The target is the EVH1-like domain of a PP4R3 protein from flowering plants (Mesangiospermae). The site of interest takes in the helical stretch near its C-terminus, the neighbouring strands and part of the N-terminal loop.

Target sequence: MGAQEKSPSANNSMQRVKVYRLNDDGKWDDQGTGHVTVDYLQRSEELGLFVISEEDDETLLVHRISSDDIYRKQEDTIISWRDPEHATELALSFQETTGCSYIWQVLMPISFLLF

The binder is a nanobody, which starts as: EVQLVESGGGVVQPGRSLRLSCAASGFSVSDSNQHWVRQAPGKGLEWIGNILADSFKLYNPSLKSLVTISRDDSTNTLYLQMNSLRAEDTAIYYCARIDYDHETDEHFFYWGKGTLVTVSS

All structures and binding effects described here are predicted by computation, and none has been measured. Residues are numbered sequentially along each chain, without an antibody numbering scheme. Each variant makes one substitution in the running best, initially the starting design, which cannot be placed on the target with confidence.

Let's talk about Tyr100→Ile, in the binder's CDR3, where the tyrosine has no reliable contacts to describe. It hurts predicted binding and is dropped. The variant's placement is also uncertain, so contacts cannot explain the loss.

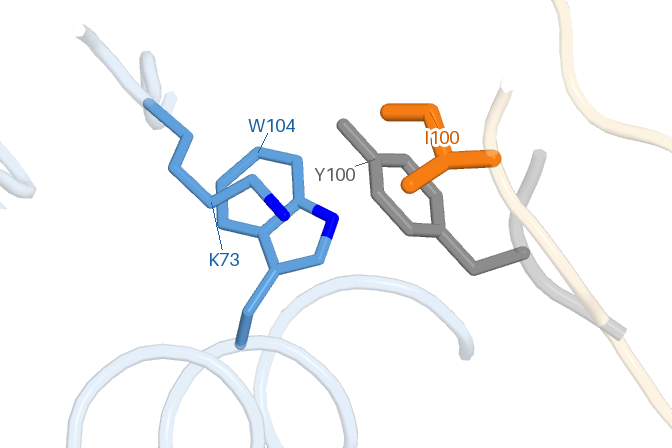
Tyr100→Ile is shown with the old side chain in gray, the new one in orange, and target residues Lys73 and Trp104 in blue. Here and below, any dashes link polar atoms that lie close in one sampled model; only those that persist from model to model count as bonds in the text.

For the Leu58→Tyr variant, which changes a CDR2 leucine whose partners are likewise undefined, the expected strength of binding shrinks. No dependable binding mode emerges to show why, and leucine stays.

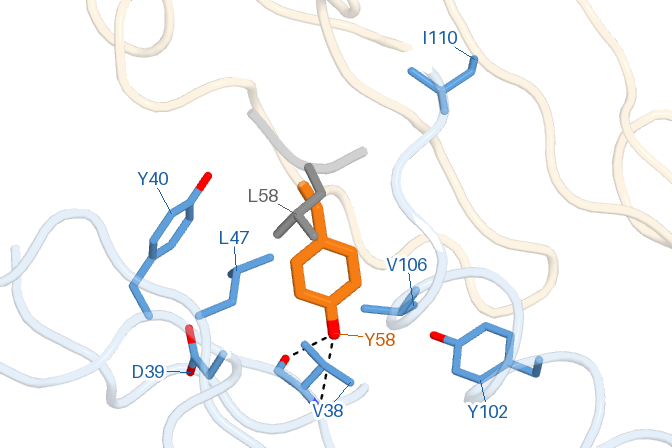
Leu58→Tyr is shown among target residues including Val38, Tyr40 and Leu47.

His102→Asp puts an acid in CDR3, replacing a histidine with no assignable contacts. What it does to predicted binding is improve it, and this variant becomes the running best. The nanobody now takes a defined position, with Asp102 forming a salt bridge to target Lys73 and a hydrogen bond to target Ser101. These may help anchor the loop, although removing histidine could matter too.

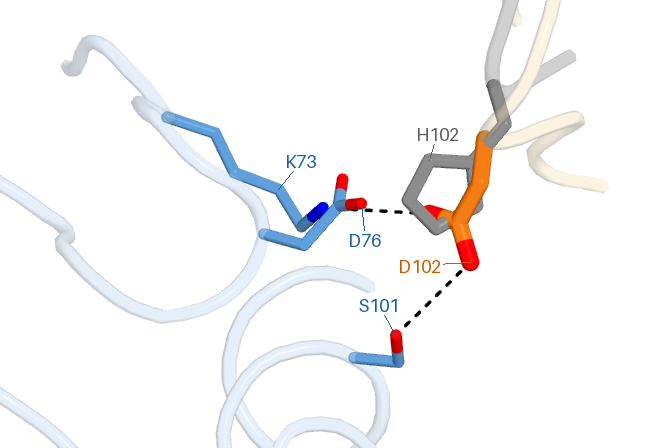
His102→Asp is shown with target Lys73, Asp76 and Ser101.

Now consider Tyr100→Asn. In the running best, the tyrosine lies against target Lys73, Trp104 and Gln105. The substitution badly hurts modelled binding and is dropped. The complex becomes uncertain, plausibly because a small amide cannot cover the surface that the ring does.

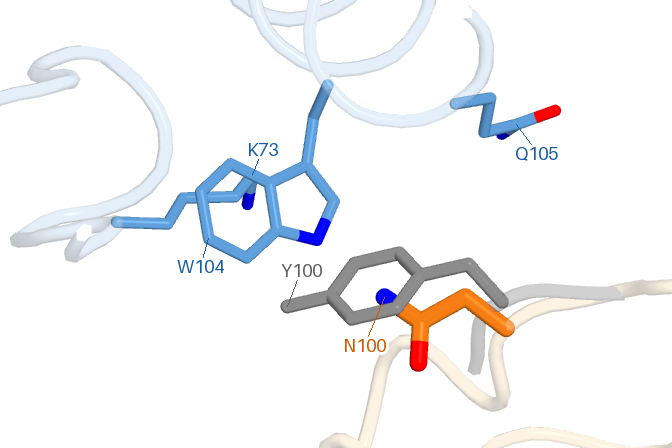
Tyr100→Asn is laid onto the earlier design's pose, beside target Lys73, Trp104 and Gln105.

Tyr59→Trp enlarges a CDR2 residue whose backbone hydrogen-bonds to target Tyr40. For this variant, predicted binding strength falls sharply, so tyrosine stays. No reliable placement remains. Even when the contact is through the backbone, a bulkier side chain may shift that backbone out of position.

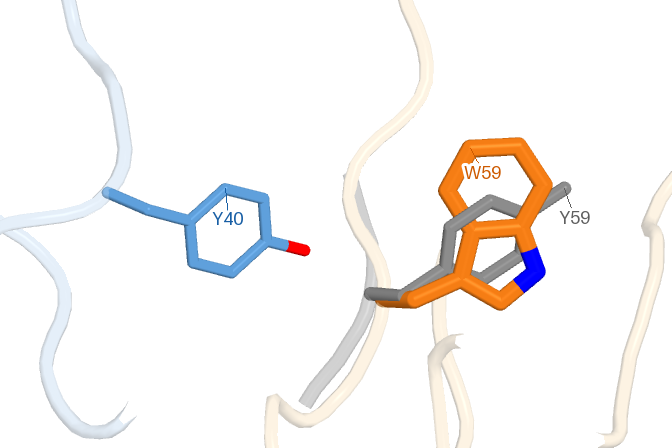
Tyr59→Trp is shown with target Tyr40.

Leu58→Phe replaces a leucine nestled against target Val38, Tyr40 and Leu47. Its computed effect, relative to the running best, is to reduce binding greatly, and leucine is kept. The binding mode is no longer clear. Since tyrosine also does poorly here, this hydrophobic patch probably fits a branched aliphatic side chain better than a rigid ring.

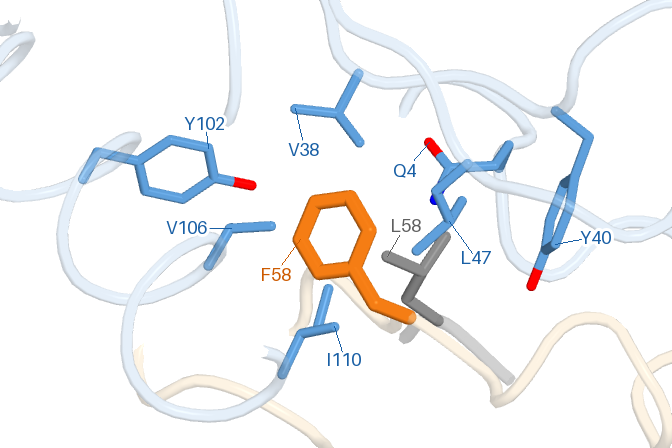
Leu58→Phe is shown among target residues including Val38, Tyr40, Leu47 and Ile110.

Take Leu52→Tyr, at a CDR2 leucine that rests on target Tyr102. It severely hurts predicted binding and is set aside. The nanobody loses its defined position, perhaps because the longer side chain has too little room against the helix.

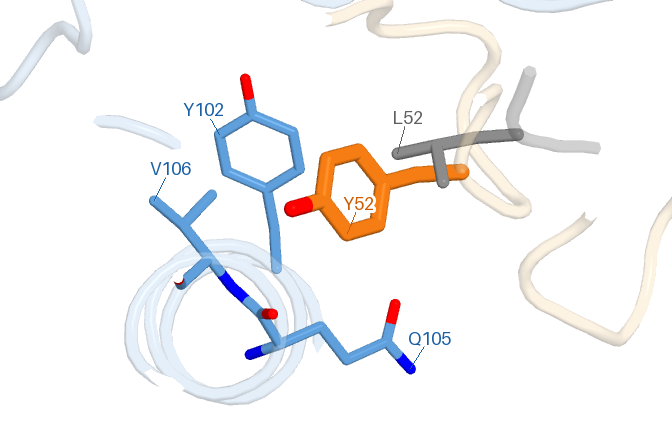
Leu52→Tyr is shown with target Tyr102, Gln105 and Val106.

Tyr100→Asp exchanges the ring that contacts target Lys73, Trp104 and Gln105 for a short acid. Expected binding strength shrinks a great deal, and tyrosine stays. There is no trustworthy complex to inspect, but any attraction to the lysine apparently cannot repay the lost packing.

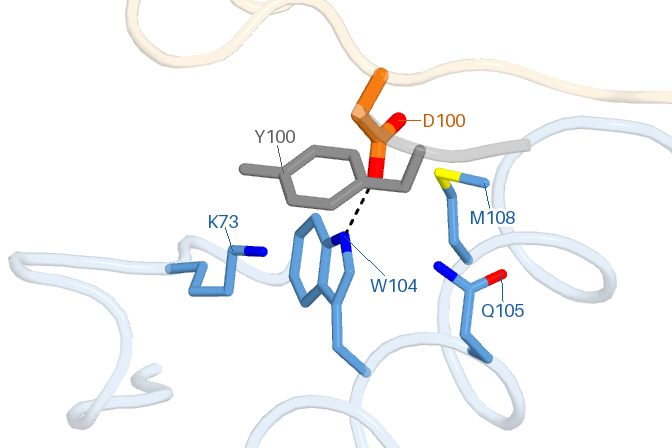
Tyr100→Asp is shown with target Lys73, Trp104, Gln105 and Met108.

Tyr59→Phe removes the hydroxyl from the residue whose backbone bonds to target Tyr40. What this does to predicted binding is essentially nothing, and the running best keeps tyrosine. Phenylalanine makes the same backbone hydrogen bond, which suggests that the hydroxyl is dispensable and that tryptophan's difficulty is size or shape.

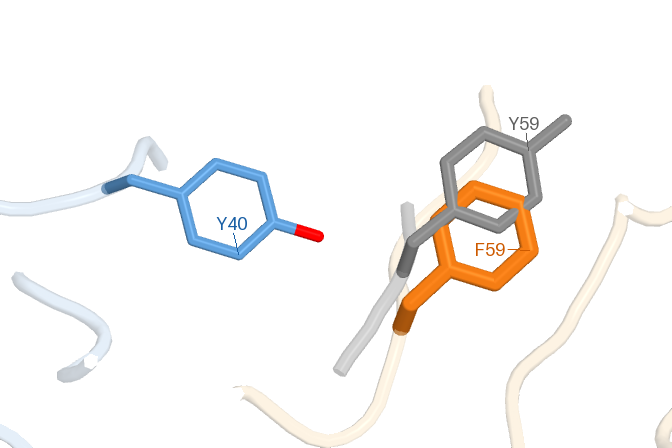
Tyr59→Phe is shown with target Tyr40.

Let's turn to Phe56→Tyr, which adds a hydroxyl to a CDR2 ring that only grazes target Val38 and Tyr102. It hurts modelled binding and is dropped. The placement becomes uncertain, a result that such light contacts do not readily explain.

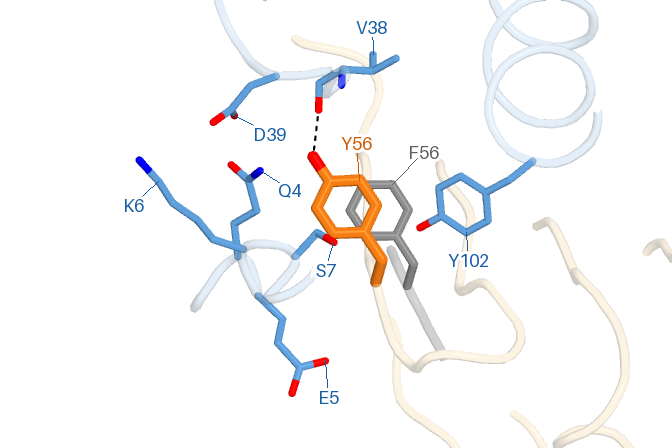
Phe56→Tyr is shown among target residues including Lys6, Val38 and Tyr102.

Asp102→Pro replaces the binder's acid that pairs with target Lys73 and hydrogen-bonds to target Ser101. For this variant, predicted binding strength grows greatly, making it the running best. Proline itself only brushes Ser101, but its neighbours adjust: binder Asp105 takes up a salt bridge with Lys73, and binder Tyr100 gains packing against Ser101. Meanwhile, binder Leu58 loses contact with target Leu47, and binder Phe109 with target Phe112. Proline restricts the backbone, so it may hold CDR3 in a shape that lets other residues engage the target better.

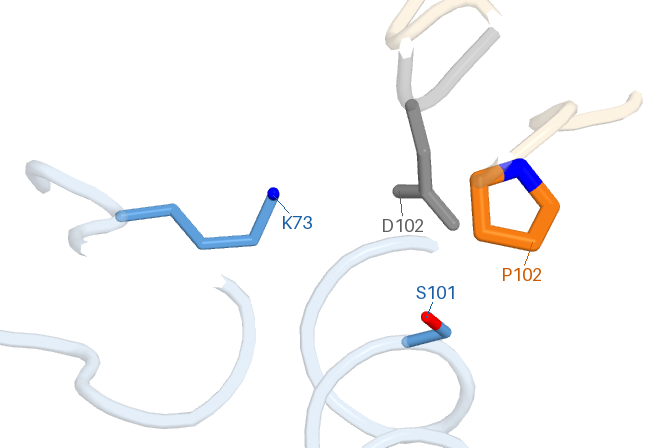
Asp102→Pro is shown with target Lys73 and Ser101.

His107→Phe changes a CDR3 histidine that leans on target Met108. What it does to computed binding is improve it, and it is carried forward with Pro102. The phenylalanine keeps the Met108 contact and also reaches target Trp104, Gln105 and Pro109. A larger, nonpolar ring probably suits this mostly hydrophobic face of the helix better than a polar imidazole.

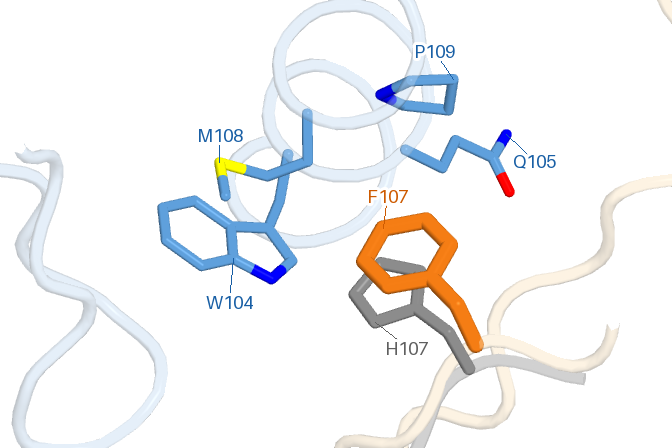
His107→Phe is shown with target Trp104, Gln105, Met108 and Pro109.

Consider Tyr100→Lys. The tyrosine now hydrogen-bonds to target Lys73 and sits against target Ser101, Trp104 and Gln105. The substitution badly hurts predicted binding and is dropped. No clear binding mode survives. Placing a positive charge near Lys73 may contribute, but isoleucine, asparagine and aspartate also lose here, so the missing tyrosine is the likelier common cause.

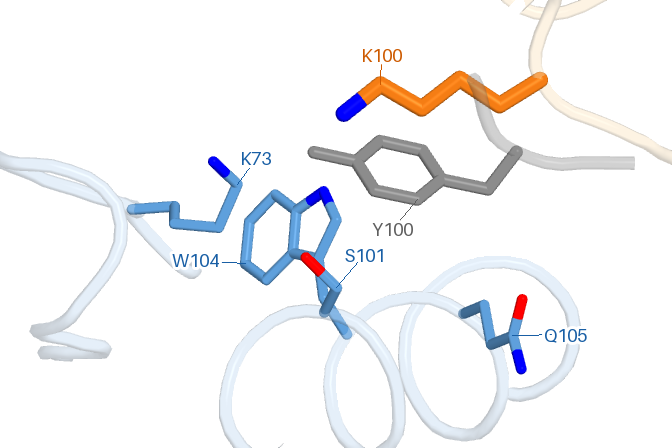
Tyr100→Lys is laid onto the earlier design's pose, beside target Lys73, Ser101, Trp104 and Gln105.

Phe107→Asn puts a small amide in place of the ring spanning target Trp104, Gln105, Met108 and Pro109. Modelled binding strength shrinks steeply, so phenylalanine stays. Asparagine hydrogen-bonds to Trp104 and still touches Met108, and binder Tyr100 gains packing on target Lys73, but position 107 no longer reaches Gln105 or Pro109. Broad nonpolar coverage seems to be worth more here than a hydrogen bond.

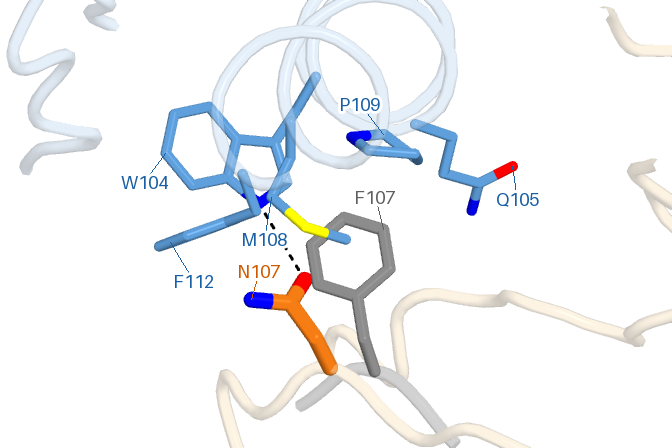
Phe107→Asn is shown with target Trp104, Gln105, Met108, Pro109 and Phe112.

Ser55→Gly removes a CDR2 side chain that skims target Gln4 and Glu5. Its predicted effect on binding is essentially nil, and the running best keeps serine. Glycine makes no lasting contact with the target, so those light touches probably contribute little.

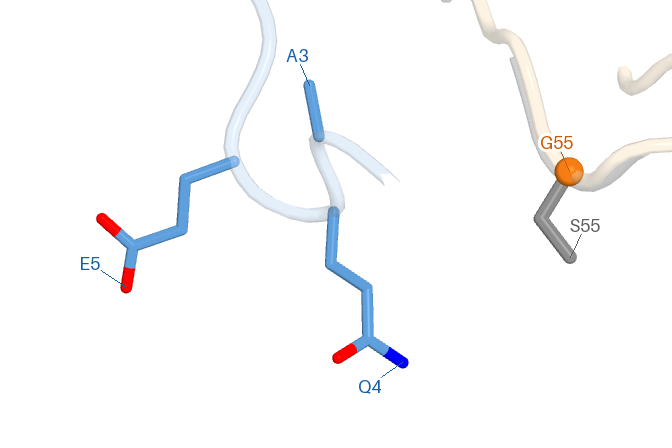
Ser55→Gly is shown with target Ala3, Gln4 and Glu5.

Let's look at Leu52→Gln, which swaps the leucine against target Tyr102 for a polar residue of similar size. It greatly hurts expected binding and is set aside. The complex cannot be modelled confidently. Together with the tyrosine result, this suggests that the position needs a side chain both nonpolar and moderate in size.

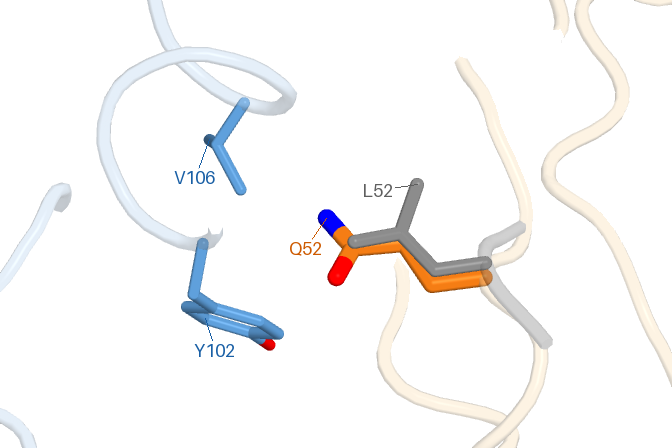
Leu52→Gln is laid onto the earlier design's pose, beside target Tyr102 and Val106.

Asp54→Val changes a CDR2 acid that contacts target Ser7 and Tyr102 and hydrogen-bonds to the latter. For this variant, predicted binding strength falls sharply, and aspartate stays. Valine makes only faint contact with Tyr102, and binder His35 loses its packing on target Pro109. Valine's side chain cannot form the hydrogen bond, which may help seat the nanobody along the helix.

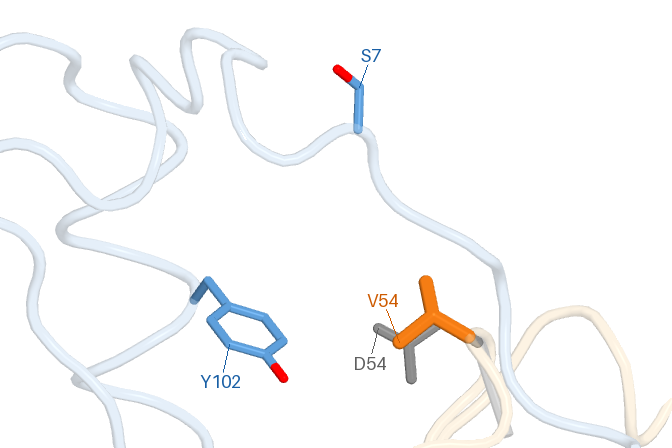
Asp54→Val is shown with target Ser7 and Tyr102.

The best design overall carries His102→Pro, reached by way of aspartate, and His107→Phe. It is predicted to bind far better than the start, with a confidently modelled interface.

Its sequence is: EVQLVESGGGVVQPGRSLRLSCAASGFSVSDSNQHWVRQAPGKGLEWIGNILADSFKLYNPSLKSLVTISRDDSTNTLYLQMNSLRAEDTAIYYCARIDYDPETDEFFFYWGKGTLVTVSS

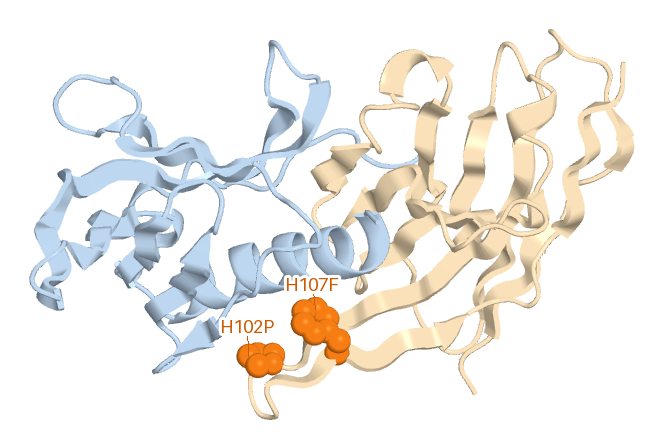
The whole final complex is shown with the target in pale blue, the binder in pale orange, and the side chains that differ from the start as orange spheres.

The predictions favor a binder that covers the target's helical face with aromatic rings from CDR3: Tyr100 against target Ser101, Trp104 and Gln105, and Phe107 across target Trp104, Gln105, Met108 and Pro109. Target Lys73 takes a hydrogen bond from binder Tyr100 and a salt bridge from binder Asp105, while proline at binder position 102 probably serves to shape the loop.

In CDR2, they favor leucine at 52 against target Tyr102, aspartate at 54 to hydrogen-bond with that same tyrosine, and leucine at 58 against target Val38 and Tyr40. Position 59 accepts tyrosine or phenylalanine, and 55 serine or glycine. Binder Phe56 rests on target Lys6 in the final complex. The binder's His35 and Ile98 meet target Pro109, and its framework residues Trp47, Pro61 and Lys64 extend the interface around target Tyr40 and Leu47, though no variant tests these positions.

The predictions argue against replacing the binder's Tyr100 with a nonaromatic residue, putting polar side chains at 52 or 107, putting rings at 52 or 58, enlarging the rings at 56 or 59, and giving up the hydrogen-bonding side chain at 54.